The binder covered a surface of β-strands and adjoining loops on the Ubiquitin 3 binding protein But2 C-terminal domain-containing protein from Pleosporales. It was a 63-residue minibinder with two helices joined by a loop. Every structure and binding effect described here was predicted by computation, and none was measured.

Target sequence: MQSLSGFLLGSATFFGFTFALPTSPLVTLDRRACSTVYPTSMIEVTPFYAGRTDRDFCVDSTKVRYAHFDIPSNAIGACQLEFIFPKGYSIGNVESSQLNVWKTDRPFDTINDTWSSSPQTTTHFGTVTLKSKPSEEARIIVNSGDCKSMRDFKFTIAENNRDATIAYEQQYPMTGPVAGMRIVHSC

Starting binder sequence: MTLKEQAKAFEEYMKEQFKLLIRKFKKGKADPDFVKFMLKQFEKSRKEFYKELKKEMEKEEKK

Computed backbone of the complex, before any changes:
């Protein structure tokens, strides 16, 4: 009746219920929705103009984009920059291009900044391929960081190819199902 | 560069952008919805450029 395997199973089971690190493992299973924030502005910049374009994301070899986020001062934990796309969402991605994402030292100022006089990039934050999935939502994680540093970003084409283009329509919560860039926090 | 020269350079740039779009479409690398989206972007680009050009013209008239 008293098999050694029975005691070993009991020991493994006991070890599985006890964590050495956190004292309360149950809190981590609360799956209440994380908070999300969306760009408060997006600026399209070319050698010839800079203009606010909050819906029409487009980057290529002569077109970059800046985005600004207002992160609540009460945000807790890390902030994650990501792109979310509904199933089958239309994304133009000519030449199977990748997107470079950079942090910048300040927001783009459409009054005073130009293509040649723009915010400085401070950190290469990630490189991603924007692609929807045919049968499920696509969630494309760029990177995470301290929320106080997650306010201003620049988006550029990764390829040294004048034919490369990435384009999609940003959708915000009040206009229908969301699509595009967002920051997730307070998870 | 004069404002007239800047406008000429911009229109050459837009012409080149249009040629690239047509090339992509002919190669099967851009679908009709992408082409439609980009044509709207070209129109917005022209609007933004001439808005800035108009401001520069007004500055020069005040000198």
């Amino acid at each position: 009746m008293q098999s050694l395997s029975g005691f070993l199973l009991g020991s493994a089971t006991f070890f599985g219920f006890t964590f050495a690190l956190p004292t309360s493992p149950l809190v981590t299973l609360d799956r209440r929705a994380c908070s999300t924030v969306y760009p408060t502005s997006m600026i399209e910049v070319t050698p010839f103009y800079a203009g606010r374009t909050d819906r029409d994301f487009c980057v290529d070899s002569t077109k970059v984009r800046y985005a600004h986020f207002d992160i609540p001062s009460n945000a807790i934990g890390a902030c994650q920059l990501e792109f979310i796309f509904p199933k089958g969402y239309s994304i133009g991605n000519v030449e199977s291009s990748q997107l470079n994402v950079w942090k910048t030292d300040r927001p783009f100022d459409t009054i005073n900044d130009t293509w040649s006089s723009s915010p400085q990039t401070t950190t290469h934050f990630g490189t991603v391929t924007l692609k929807s999935k045919p049968s499920e939502e696509a969630r494309i994680i760029v990177n995470s960081g301290d929320c106080k540093s997650m306010r201003d970003f620049k988006f550029t084409i990764a390829e040294n190819n004048r034919d490369a283009t990435i384009a999609y329509e940003q959708q915000y919560p009040m206009t229908g199902p969301v699509a595009g860039m967002r920051i997730v926090h307070s998870c | 560069m004069t404002l007239k020269e800047q406008a000429k350079a911009f229109e050459e740039y837009m012409k080149e952008q249009f040629k690239l779009l047509i090339r992509k479409f002919k190669k099967g690398k851009a679908d009709p919805d992408f082409v439609k989206f980009m044509l709207k972007q070209f129109e917005k680009s022209r609007k933004e450029f001439y808005k800035e050009l108009k401001k520069e013209m007004e500055k020069e008239e005040k000198k």

The starting design served as the first running best. Substitutions always refer to the binder.

## Design 1: F34V

For the F34V variant, binding was expected to be weaker than the running best's. In helix 2, binder Phe34 had rested against target Gly92, Val94 and Thr165. With valine, the binder could not be placed reliably. The short, branched side chain probably lacked the reach to cover this patch, and Phe34 was retained.

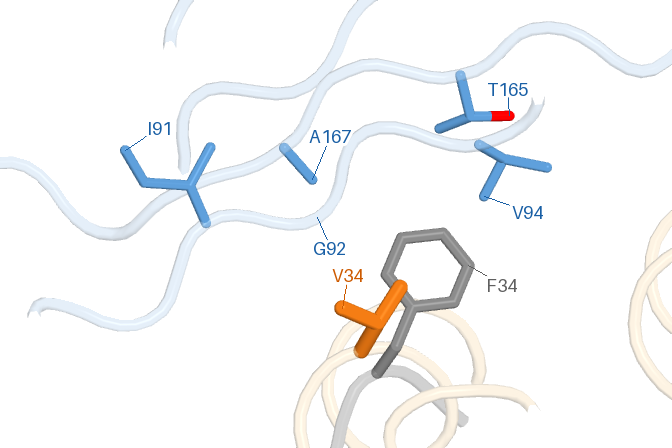
F34V is shown near target Gly92, Val94 and Thr165, with the old side chain gray, the new one orange and target residues blue. Here and below, any dashes link polar atoms that lie close in one sampled model; the text goes by what most predictions agree on, which may be fewer bonds.

## Design 2: E48T

The predicted verdict on E48T was an improved binder. Both glutamate and threonine at this helix 2 position touched target Tyr49, so the contacts did not explain the gain. A compact, uncharged side chain may be a better neighbor for the aromatic ring. E48T was carried forward.

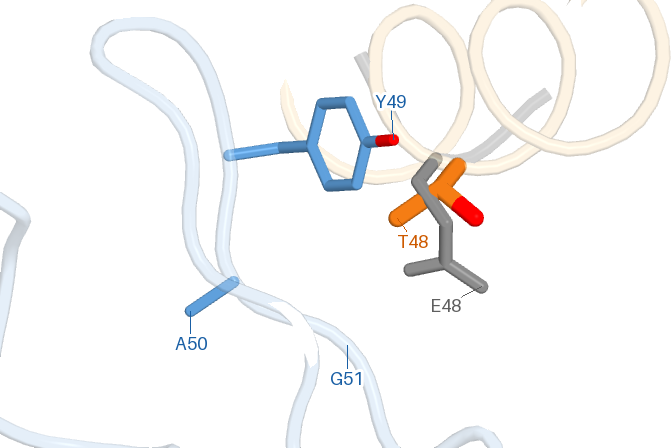
E48T is shown with target Tyr49, Ala50 and Gly51.

## Design 3: F10M, K24E, F49V

Versus the running best, the F10M/K24E/F49V variant was predicted to bind far more weakly, and it was dropped. Binder Phe10 and Phe49, one from each helix, had met at target Phe48, while binder Lys24 had hydrogen-bonded to target Thr165 and the Asp163 backbone. No dependable complex emerged. Losing two rings and putting an acid near Asp163 were both plausible causes, but could not be separated.

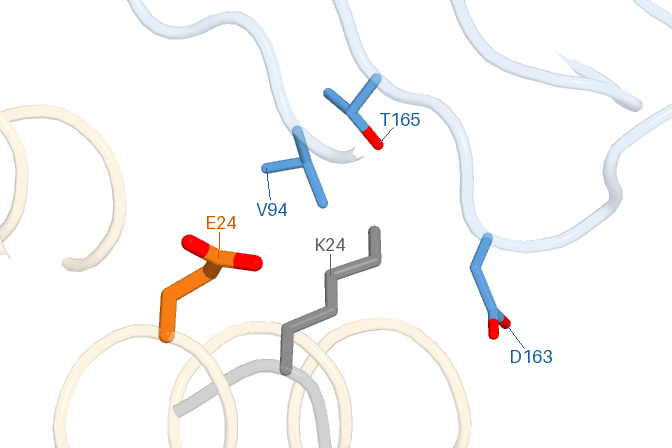
K24E is shown with target Val94, Asp163 and Thr165.

## Design 4: F10L, R23K

For the F10L/R23K variant, binding was expected to be much weaker, and neither change was kept. In helix 1, binder Phe10 had contacted target Phe48 and Tyr49, and binder Arg23 had formed a salt bridge with target Asp163. The new binding arrangement was uncertain. Because lysine preserves the charge, the missing ring was the likelier cause, although neither substitution was tested alone.

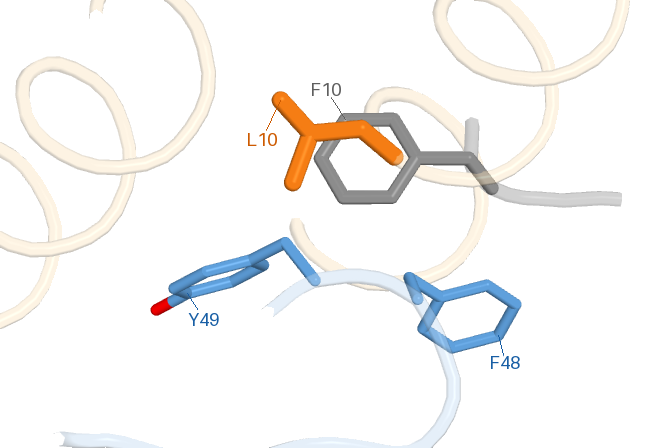
F10L is shown with target Phe48 and Tyr49.

## Design 5: F37A

The computed verdict on F37A was a severely impaired binder. In helix 2, binder Phe37 had lain across target Asp56 and Ala167, and the alanine variant had no well-defined placement. A methyl group presumably left this stretch of strand uncovered, so Phe37 stayed.

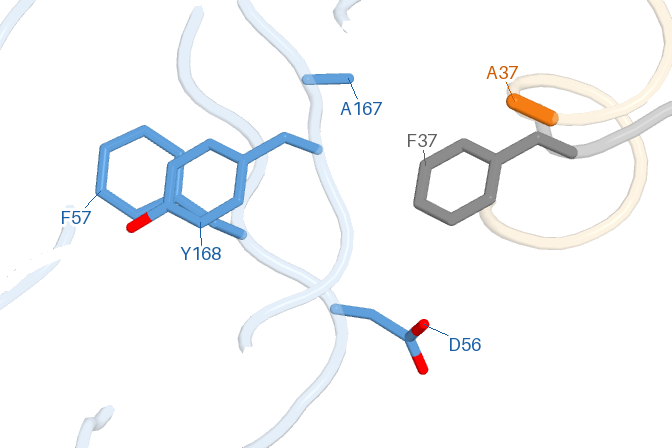
F37A is shown with target Asp56, Phe57, Ala167 and Tyr168.

## Design 6: R23K, S45N, F49K

The R23K/S45N/F49K variant was predicted to be a far weaker binder than the running best and was discarded. Besides altering the partner of target Asp163, it replaced two helix 2 residues: Ser45, which had hydrogen-bonded to target Tyr49, and Phe49, which had touched target Phe48. The complex could not be modelled with confidence. A charge in the aromatic cluster seemed especially unsuitable, though its effect was not isolated.

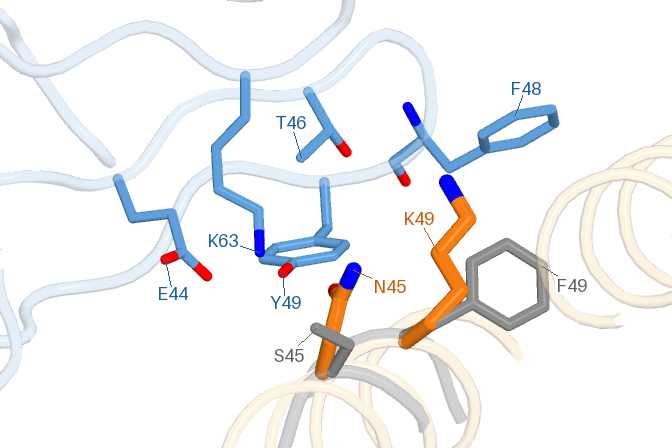
S45N and F49K, laid onto the earlier design's pose, are shown with target Glu44, Thr46, Phe48, Tyr49 and Lys63.

## Design 7: E16P

For the E16P variant, expected binding fell far below the running best's. Binder Glu16 had formed a salt bridge with target Arg162, and the variant gave no trustworthy pose. Proline cannot donate a backbone hydrogen bond, so distortion of helix 1 may have mattered more than the lost charge. Glu16 was retained.

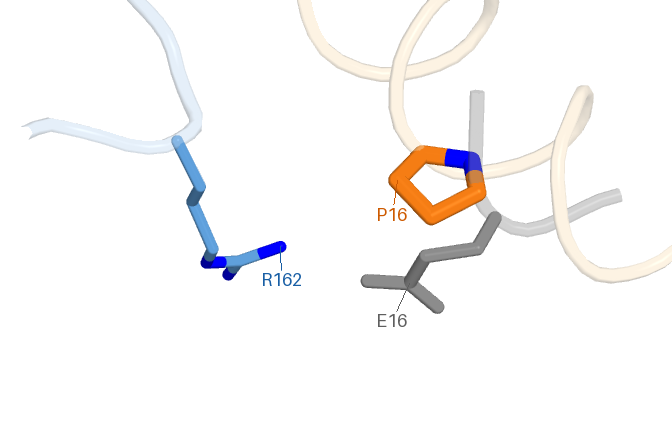
E16P is shown with target Arg162.

## Design 8: F37L

The predicted verdict on F37L was an impaired binder, though less so than with alanine. Binder Leu37 kept target Ala167 and reached Glu169, but lost Asp56. Elsewhere, binder Lys40 gained a salt bridge to target Glu169, while Glu16 lost its bridge to target Arg162. The order of phenylalanine, leucine and alanine suggested that this site rewarded a broad hydrophobic face, and Phe37 remained.

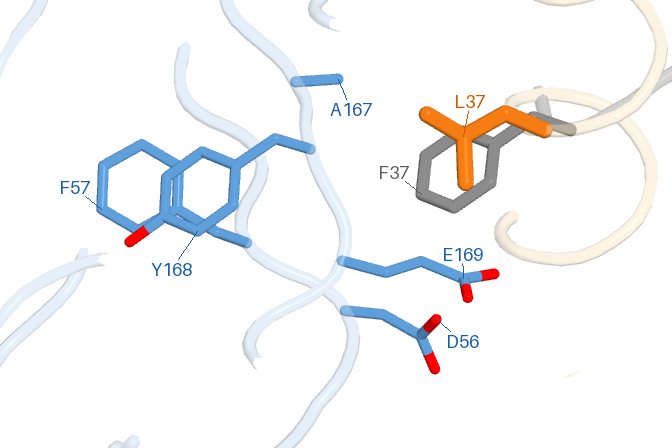
F37L is shown with target Asp56, Phe57, Ala167, Tyr168 and Glu169.

## Design 9: F34Y, Q41N

Versus the running best, the F34Y/Q41N variant was the weaker predicted binder and was not adopted. Binder Tyr34 touched target Gly92 and Thr165 but no longer Val94. Further along helix 2, Asn41 gave up the glutamine's hydrogen bond to target Asp56 for one to Lys63 and a contact with Cys58. Either the added hydroxyl or the shortened amide could have been responsible.

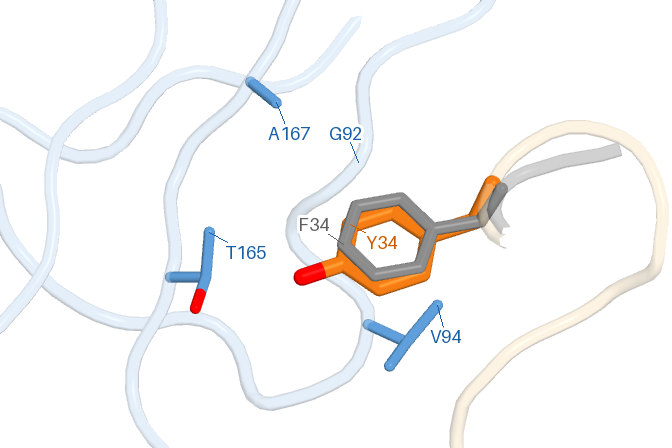
F34Y is shown with target Gly92, Val94, Thr165 and Ala167.

## Design 10: Y13W

For the Y13W variant, binding was expected to be stronger than the running best's. In helix 1, binder Tyr13 had contacted target Phe48 and hydrogen-bonded to Thr62. Tryptophan preserved these interactions and also reached target Thr46 and Tyr49. Its larger ring probably filled the site more completely while still offering a hydrogen-bond donor. Y13W was carried forward.

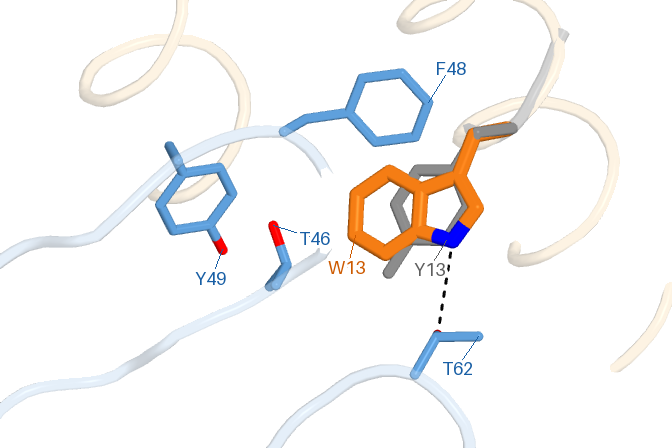
Y13W is shown with target Thr46, Phe48, Tyr49 and Thr62.

## Design 11: A9E

The computed verdict on A9E was a greatly impaired binder. Binder Ala9, one helical turn before Trp13, had sat against target Phe48. With glutamate, the binder's position became uncertain. A longer, charged side chain probably crowded the ring or was costly to bury, and Ala9 was kept.

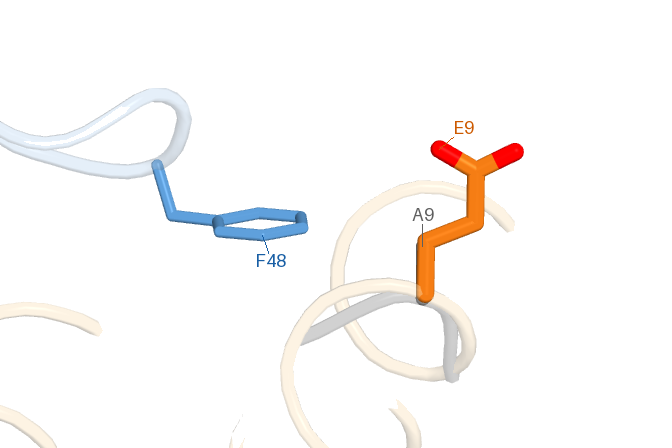
A9E, laid onto the earlier design's pose, is shown with target Phe48.

## Design 12: Q17K, K24N

Versus the running best, the Q17K/K24N variant was predicted to be the stronger binder, and both helix 1 substitutions were kept. Binder Gln17 had only grazed target Asp60 and Thr62, whereas lysine formed a salt bridge with the first and a hydrogen bond with the second. Binder Asn24 lost the hydrogen bonds of Lys24 and merely brushed target Val94 and Asp163. Binder Leu20 gained contact with target Asp163, and the Glu16 salt bridge disappeared. The new charge pair was the more plausible source of the gain, but it was not isolated.

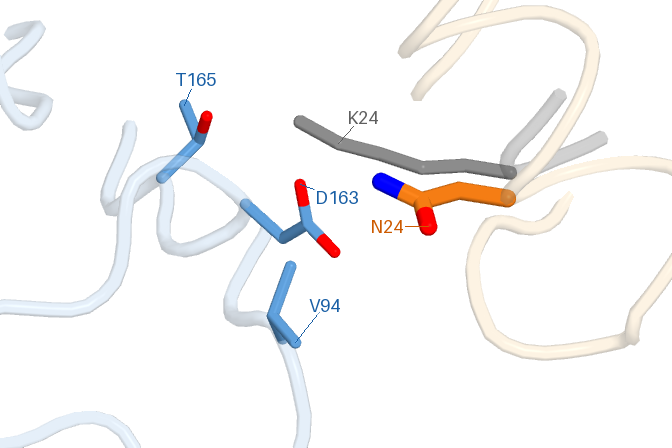
K24N is shown with target Val94, Asp163 and Thr165.

## Design 13: K40R, Q41D, K44R

For the K40R/Q41D/K44R variant, expected binding exceeded the running best's, and all three helix 2 substitutions were carried forward. Binder Lys40 had made no lasting contact, but Arg40 formed salt bridges with target Asp56 and Glu169. Binder Asp41 left target Asp56 and paired with Lys63. Binder Arg44 kept the lysine's bridge to target Asp56, added one to Glu44 and touched Thr53.

Arginine's broad charged group can engage several carboxylates, which may have suited this acidic patch. The network as a whole apparently outweighed two like-charge approaches, binder Asp41 to target Glu44 and binder Arg44 to target Lys63.

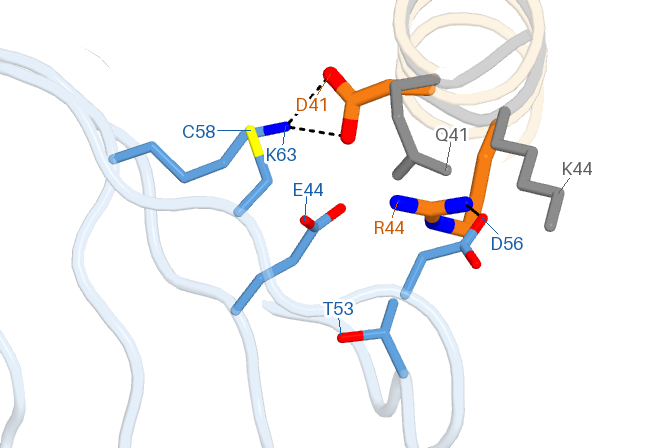
K44R and Q41D are shown with target Glu44, Thr53, Asp56, Cys58 and Lys63.

## Design 14: L20Q, F34M

The predicted verdict on L20Q/F34M was a roughly equivalent binder, so the running best stood. In helix 1, Gln20 traded the leucine's contact with target Asp163 for a hydrogen bond to the Arg162 backbone. Binder Met34 still covered target Gly92 and Thr165 but lost Val94, which binder Asn24 now touched. A long, flexible hydrophobic chain thus appeared able to stand in for the ring, at least in this combination.

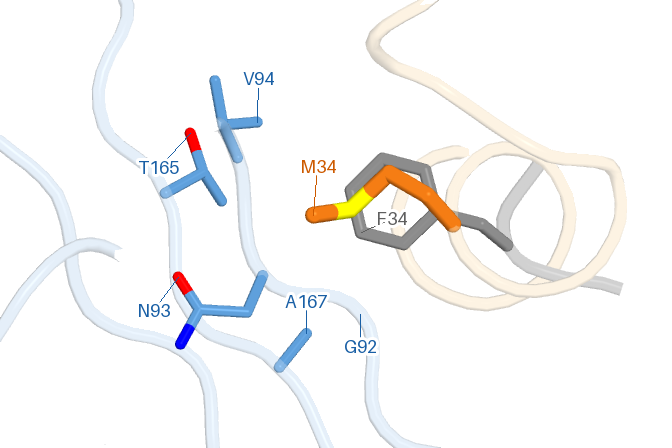
F34M is shown with target Gly92, Asn93, Val94, Thr165 and Ala167.

## Design 15: L20Q

With L20Q alone, the variant was predicted to bind about as well as the running best, and it was not adopted. Binder Gln20 kept the contact with target Asp163 and hydrogen-bonded to Thr165 and the Arg162 backbone. However, binder Arg23 approached the like-charged target Arg162, and Lys29 in the binder's loop lost its salt bridge with target Glu95. These changes, or the cost of desolvating an amide, may have offset the new bonds.

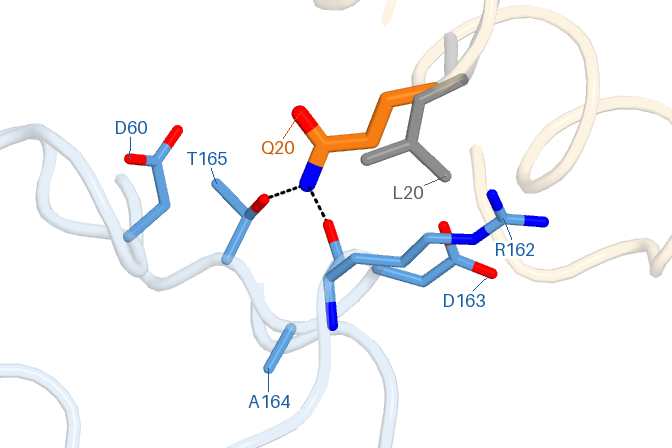
L20Q is shown with target Asp60, Arg162, Asp163, Ala164 and Thr165.

## The final binder

Design 13 was the best overall, combining Y13W, Q17K, K24N, K40R, Q41D, K44R and E48T. It was predicted to bind far better than the starting design, with a confidently modelled interface.

Final binder sequence: MTLKEQAKAFEEWMKEKFKLLIRNFKKGKADPDFVKFMLRDFERSRKTFYKELKKEMEKEEKK

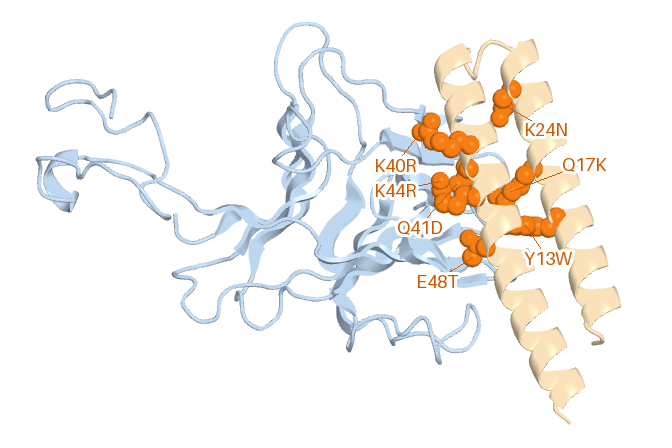
The final complex is shown with the target pale blue, the binder pale orange and side chains that differ from the start as orange spheres.

## Preferences of the target

Around target Phe48 and Tyr49, the predictions favored a largely aromatic cluster: tryptophan at binder position 13, with small Ala9 and compact Thr48 alongside. Phe10, Phe49 and Ser45 were also retained, although they were only ever replaced together with other residues. On the strands, the predictions favored phenylalanine at binder position 37 over target Asp56 and Ala167, and a long hydrophobic side chain, phenylalanine or possibly methionine, at 34 over target Gly92 and Thr165.

The favored designs also matched the target's charges. Binder Lys17 faced target Asp60, binder Arg40 and Arg44 engaged the acidic group of target Glu44, Asp56 and Glu169, and binder Asp41 paired with target Lys63. Binder position 20 accepted leucine or glutamine, and the hydrogen bonds of Lys24 appeared dispensable once Lys17 was present. The predictions argued against short side chains at 34 and 37, charged residues pressed against target Phe48, and proline within helix 1.